# Designing a minibinder for a nucleoside 2-deoxyribosyltransferase

A phenylalanine on a target helix, with glutamates one turn before it and a methionine one turn after, is the landmark of this site. The target is nucleoside 2-deoxyribosyltransferase from Candidatus Paceibacterota, and its designed partner is an 88-residue minibinder.

Target sequence: MKLFFSTTPRVKAVYPDSIDRIYKKLHKLPYELTEKYIEHAKCDELDSWSIEKKTQYNIDSTKAIASSDVCVFETSIPSLGVGHMLHHCISINKPVVAFFQGGRVPFMLDVENNSCVFPVEYDNINLEEELVFGIKMAVEEQKQIRLNVLISAEMNQHIGEVAKIKRMSKSGFIRWLVDNYKLSE

Starting binder: MKLTVKPETVDLGGGIKEVTVTITDDDGNEAIATIIIDVKTNTVLSVRVLNVNDEDFDIKAYPAEDPSELHLVIRYLGRTFIKRIKVN

Structure prediction before any mutation:
């Protein structure tokens, strides 16, 4: 399986130990890393790139994302480049972990109905456990099947009323019905 | 948007635990989920919800390999969140 990991190199100035721990953990996992530059980039390196080099990096990253089974972005430090890559992942429905510390959630750029993006907050204690958890859940949750059915307004109201009485979500009630359905009674 | 998830565990005896999860958004809106688990079999027996302001709200709970943890998938306001919480 292939994994695309990226972050802004500026994060190395703020969270150098965190990024080193992320890469050390990723190299121990059974994934081939498809992004090749950021691990060894200096913290301000992208600012020194020509427009041509930035463009080529974006092209290469787009290809690497497409070939990857899952993407992980460390998003603690705001970055237009990371935001663009994350948005691209959403547009092609690629499972992606947005991995961050410090309380900032970059999704203020806004994506409604982004069922393939999984924000995961970590701290200095739980980084490796949260990283493995986020990757596993993003891959596994993407395997879920969306069943899209047309139902009457009356049926929808009834589902909602019974779900509320049973203290379930509507989706939870439907799953409960399927799990508990008995044939021939 | 950030979701804060705060668990509280009550031991009901016989290997049964009740985990009450308070889910809070940035505006202070709260939803409450009550999860019953059987630690002997490492299974989730039920998930119940209360005080839900989102028609498309959903929560799923999964046992982890570590029985001191639960994994949550929460759908809220068109977004999906995953959380790893402790079961004390």

That phenylalanine is F133. The site also includes a strand carrying F118, a loop around N113 and a segment around M168. All structures and binding outcomes here come from computation, and none has been measured. Each round edits the reference, meaning the best design so far.

## The strands facing the target

Round 1. What happens with V49->Y, D58->F and T80->L, on binder strands 4, 5 and 7?

Prediction: Together they are expected to hurt binding greatly. In the reference, V49 makes a backbone hydrogen bond with target R167 and rests on M168. Binder D58 hydrogen-bonds to target S169 and forms a salt bridge with R175, while T80 lies against target F118. The edited binder cannot be placed reliably. Losing the aspartate's polar contacts may contribute, but no edit can be singled out.

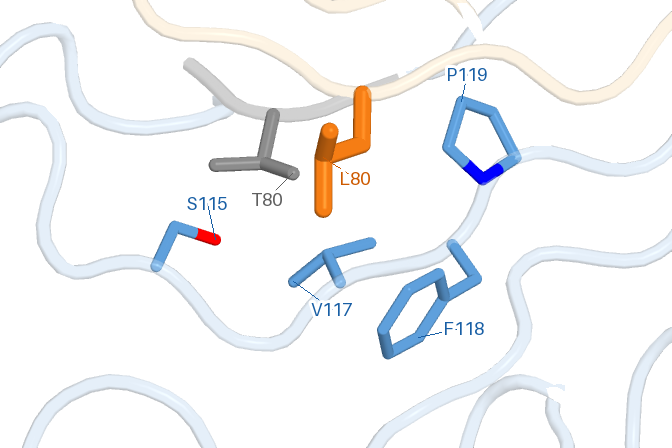
T80->L beside target S115, V117, F118 and P119, with the old side chain gray, the new one orange and the target's residues blue. These views use one predicted model apiece and draw its polar contacts as dashes; the description keeps to bonds found in a majority of the models.

Round 2. What does T80->I do by itself?

Prediction: It is predicted to boost binding. Threonine touches target F118, whereas isoleucine reaches both F118 and S115. Isoleucine keeps the branched shape but is larger and nonpolar, which probably suits the aromatic ring. The binder also shifts, bringing its L50 against target R167 and its Y62 against F133, while its K2 loses a salt bridge to target E121. This design becomes the reference.

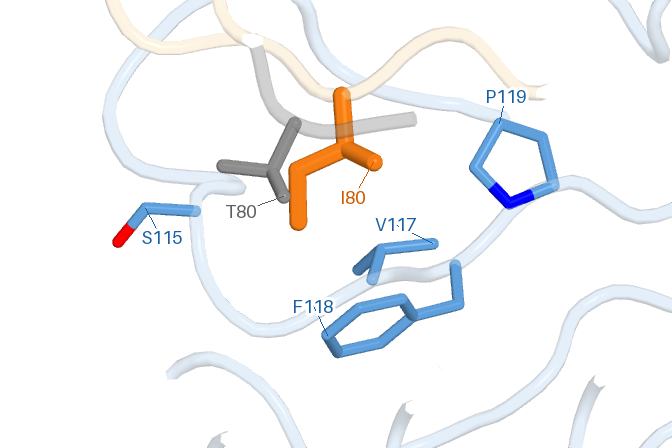
T80->I beside target S115, V117, F118 and P119.

Round 3. How does strand 7 respond to I80->M, I82->L and R84->E?

Prediction: The set is predicted to diminish binding sharply. In the reference, both isoleucines contact target F118, and R84 forms salt bridges with target E129 and E130. The edited binder sits differently, with M80 on target F100 and P119, L82 around target V105 and P106, and E84 without a lasting partner. Charge reversal near two glutamates could drive the move, though the edits are not separated.

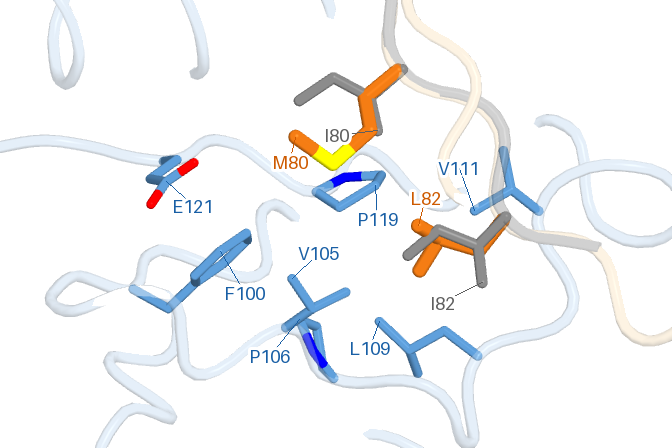
I82->L and I80->M, with the old binder laid onto the new pose, among target F100, V105, P106, V111 and P119.

## Loops around the interface

Round 4. Does G14->D, in a binder loop, matter?

Prediction: Binding is expected to stay about the same. Neither glycine nor aspartate keeps in contact with the target, so the added charge has no evident partner. The edit is not kept.

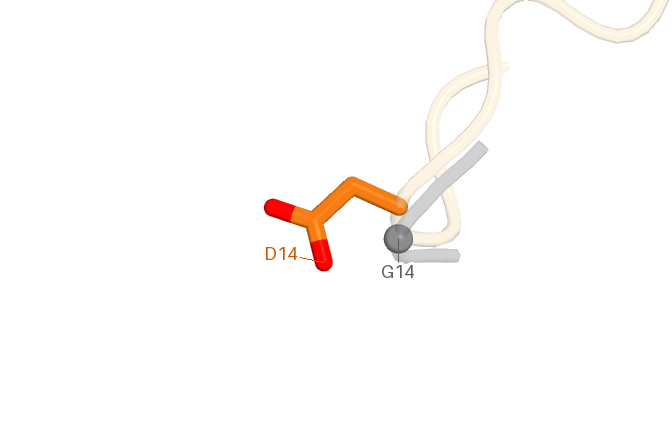
G14->D, with no target residue close enough to be drawn.

Round 5. What about N53->D, in another binder loop?

Prediction: This leaves predicted binding essentially unchanged. Neither the amide nor the acid engages the target steadily. Nearby, binder E55 comes to rest on target K170, with no evident benefit. The reference keeps N53.

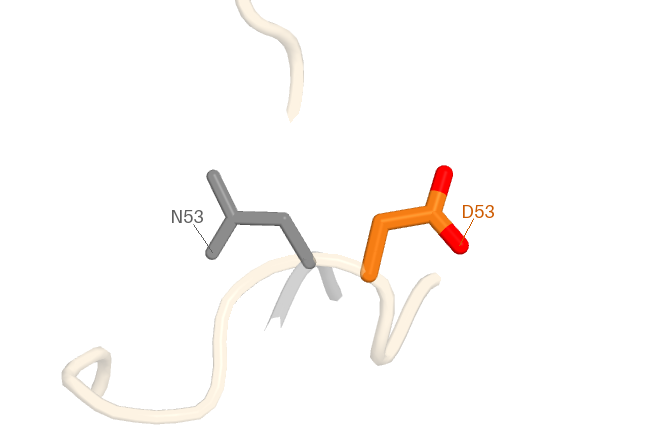
N53->D, with no target residue within drawing range.

Round 6. What follows from R79->K on strand 7?

Prediction: The edit is expected neither to help nor to hurt. Arginine only grazes target N114, while lysine hydrogen-bonds to the backbone of target D110. Binder E55 also gains a salt bridge to target K170. Such polar contacts may do little more than replace contacts with water. R79 stays.

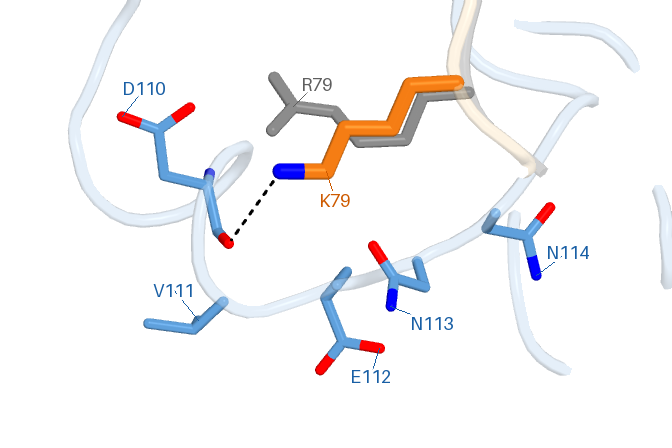
R79->K beside the target stretch from D110 to N114.

## The helix carrying F133

Round 7. How does V73->E on strand 6 fare?

Prediction: It is expected to hurt binding severely. Valine sits against target F133 and M137, a nonpolar patch. Glutamate gives up those contacts and lies near the like-charged target E141, and binder I82 loses touch with target F118. Lost hydrophobic packing and charge repulsion are the likely causes.

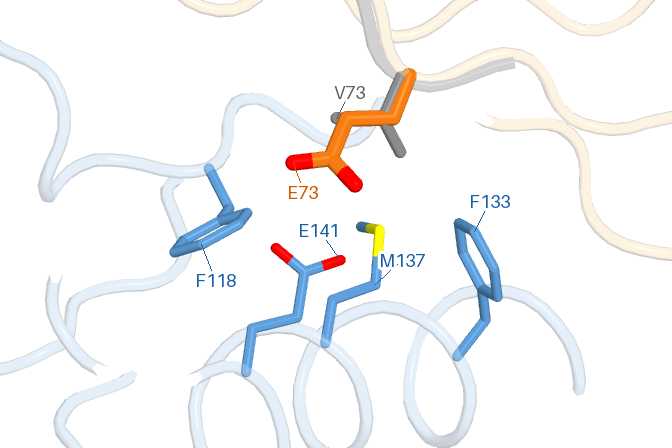
V73->E among target F118, F133, M137 and E141.

Round 8. What is the effect of H71->R, on the same strand?

Prediction: Arginine here is predicted to diminish binding greatly. Histidine hydrogen-bonds to target E130 and leans on F133. Arginine still touches F133 and forms salt bridges with target E129 and E130, but binder V73 loses its contact with target M137. The longer side chain may disturb neighboring packing, although the contacts do not fully explain so large a loss.

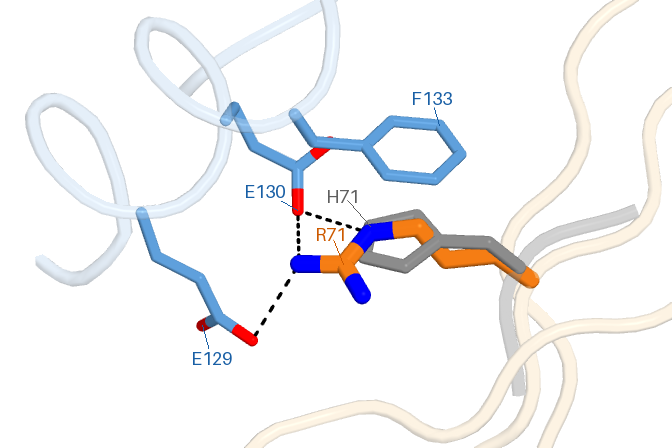
H71->R beside target E129, E130 and F133.

Round 9. What comes of R84->G on strand 7?

Prediction: The edit is expected to hurt binding substantially. The salt bridges to target E129 and E130 give way to a backbone hydrogen bond with E130. The binder shifts, placing its E69 near target E129 and pulling its Y62 off M137. This suggests that arginine helps position the binder on the acidic pair, though glycine may also loosen the strand.

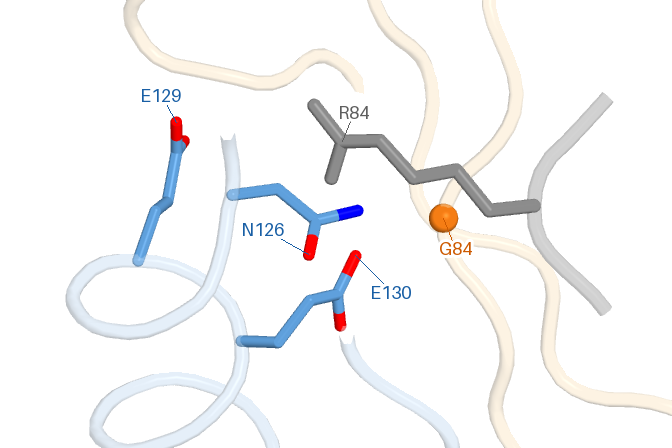
R84->G beside target N126, E129 and E130.

Round 10. What if A64->H in a loop accompanies R75->H and R84->Y on strands 6 and 7?

Prediction: These edits are predicted to diminish binding steeply. In the reference, A64 just brushes target E129, R75 pairs with target E141, and R84 pairs with E129 and E130. No dependable arrangement emerges for the variant. Removing two positive charges opposite an acidic helix is a plausible cause.

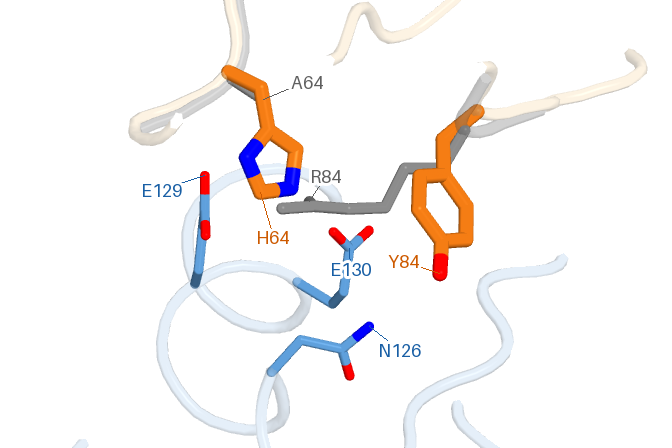
R84->Y and A64->H near target N126, E129 and E130.

Round 11. How do A64->R, R79->F and R84->N work together?

Prediction: The combination is expected to hurt binding badly. R64 takes over the salt bridges to target E129 and E130, while N84 hardly reaches E130. F79 lies on target E112 and N113, where arginine only skims N114, and binder V73 loses target M137. Supplying the charge from a loop apparently cannot replace R84, at least alongside these other edits.

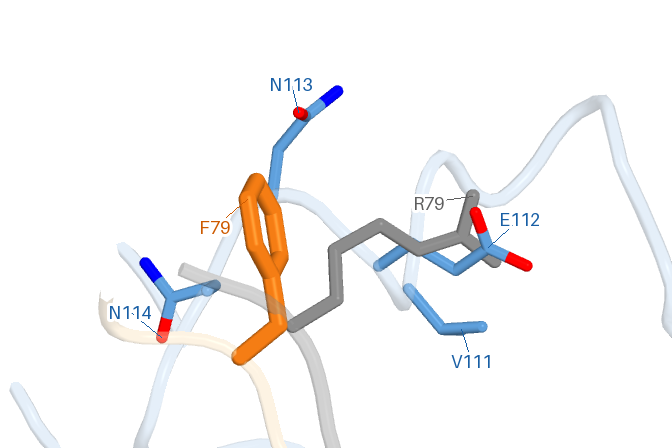
R79->F beside target V111, E112, N113 and N114.

## The M168 segment and the wider interface

Round 12. What results from L50->I on strand 4, with I80->V and R84->Q on strand 7?

Prediction: They are predicted to diminish binding by a wide margin. Position 50 keeps its contact with target R167, but the shorter V80 holds only target F118 and lets go of S115. Q84 hydrogen-bonds to target N126 and touches E130, without arginine's salt bridges. Binder V49 also leaves target M168. The lost charge echoes round 9, but reduced packing may share the blame.

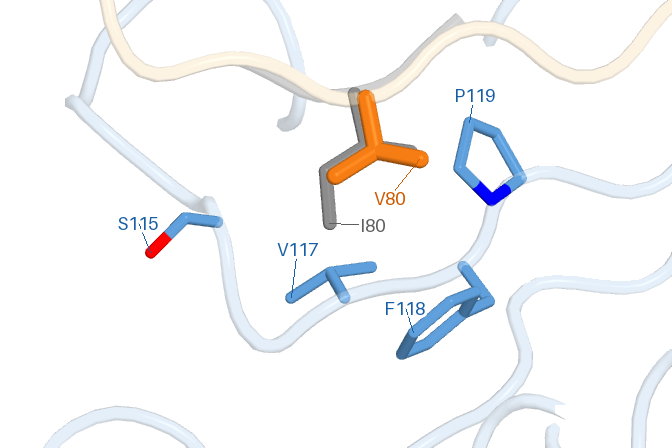
I80->V beside target S115, V117, F118 and P119.

Round 13. What do V10->K, V49->I and R75->K, on strands 1, 4 and 6, bring?

Prediction: As a group they are expected to help binding. Position 10 has no lasting target contact before or after, and K75 preserves the salt bridge to target E141. I49 retains valine's backbone hydrogen bond with target R167 and its packing against M168, and adds a backbone bond to M168. Binder D56 also settles against target S169 and bonds to the backbone of K170. Closer pairing with this segment may explain the gain, but no edit is tested alone. All three enter the reference.

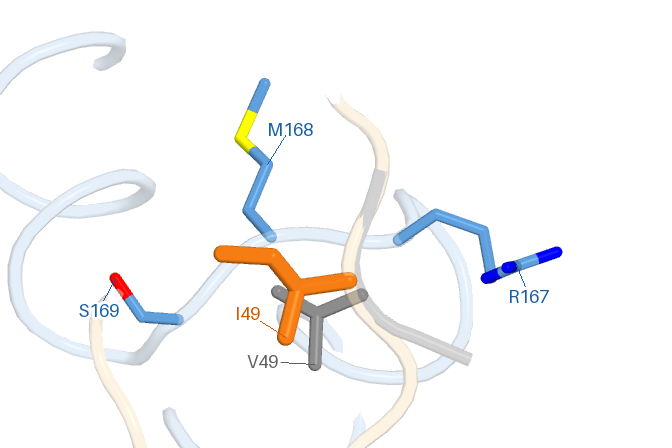
V49->I beside target R167, M168 and S169.

Round 14. Where do D56->S in a loop, and R79->A and R84->K on strand 7, lead?

Prediction: The trio is predicted to diminish binding strongly. In the reference, D56 contacts target S169 and K170, R79 now forms a salt bridge with target D110, and R84 bridges E129 and E130. The variant's position on the target is too uncertain to describe. Keeping a positive charge at 84 is not enough in this combination, though lysine alone is untested.

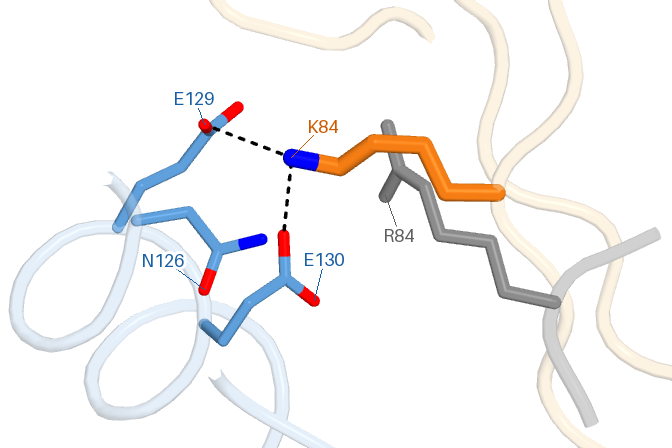
R84->K beside target N126, E129 and E130.

Round 15. What does N53->D do in the current reference?

Prediction: This time it is expected to hurt binding. Asparagine now lightly touches target K164, whereas aspartate has no steady contact. Binder I49 gains a contact with target S169, but D56 loses its hold on S169 and K170. Those D56 contacts arrive only in round 13, which may be why the same edit is neutral in round 5. N53 stays.

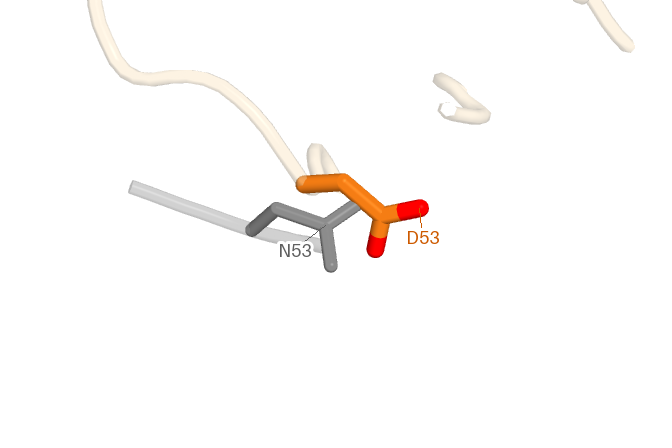
N53->D, with no target residue near enough to appear.

## The interface as a whole

The best design is the reference from round 13, carrying T80->I, V10->K, V49->I and R75->K. It is predicted to bind far better than the starting binder, and its interface is modelled with confidence.

Final binder: MKLTVKPETKDLGGGIKEVTVTITDDDGNEAIATIIIDVKTNTVLSVRILNVNDEDFDIKAYPAEDPSELHLVIKYLGRIFIKRIKVN

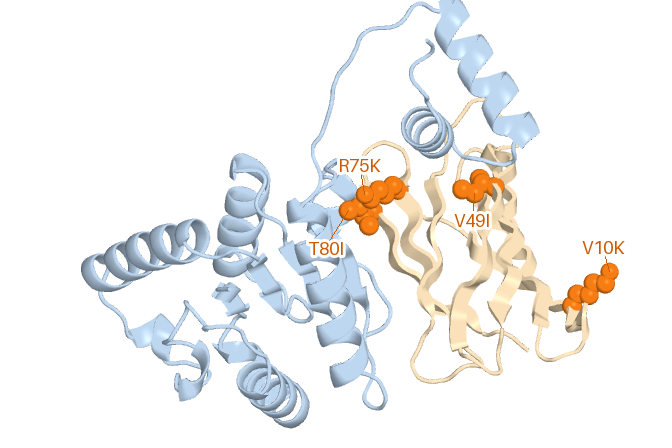
The whole final complex, with the target pale blue, the binder pale orange and the side chains that differ from the start as orange spheres.

The predictions favor a binder with nonpolar side chains on the target's two phenylalanines. Isoleucines at binder positions 80 and 82 cover target F118, while Y62, H71 and a small hydrophobic residue at 73 meet F133. Beside these, positive residues match the target's glutamates: arginine at 84 for E129 and E130, and lysine or arginine at 75 for E141. At the M168 segment, the favored design pairs backbones through a branched nonpolar residue at 49, supported by binder D56 and D58 at target S169, K170 and R175.

The predictions argue against an acid at 73, arginine at 71, and aspartate at 53 once its loop engages the target. They also argue for keeping R84, since every variant without it fares far worse, although only glycine is tested alone. Extra salt bridges are not reliably rewarded, particularly when hydrophobic packing is lost along the way.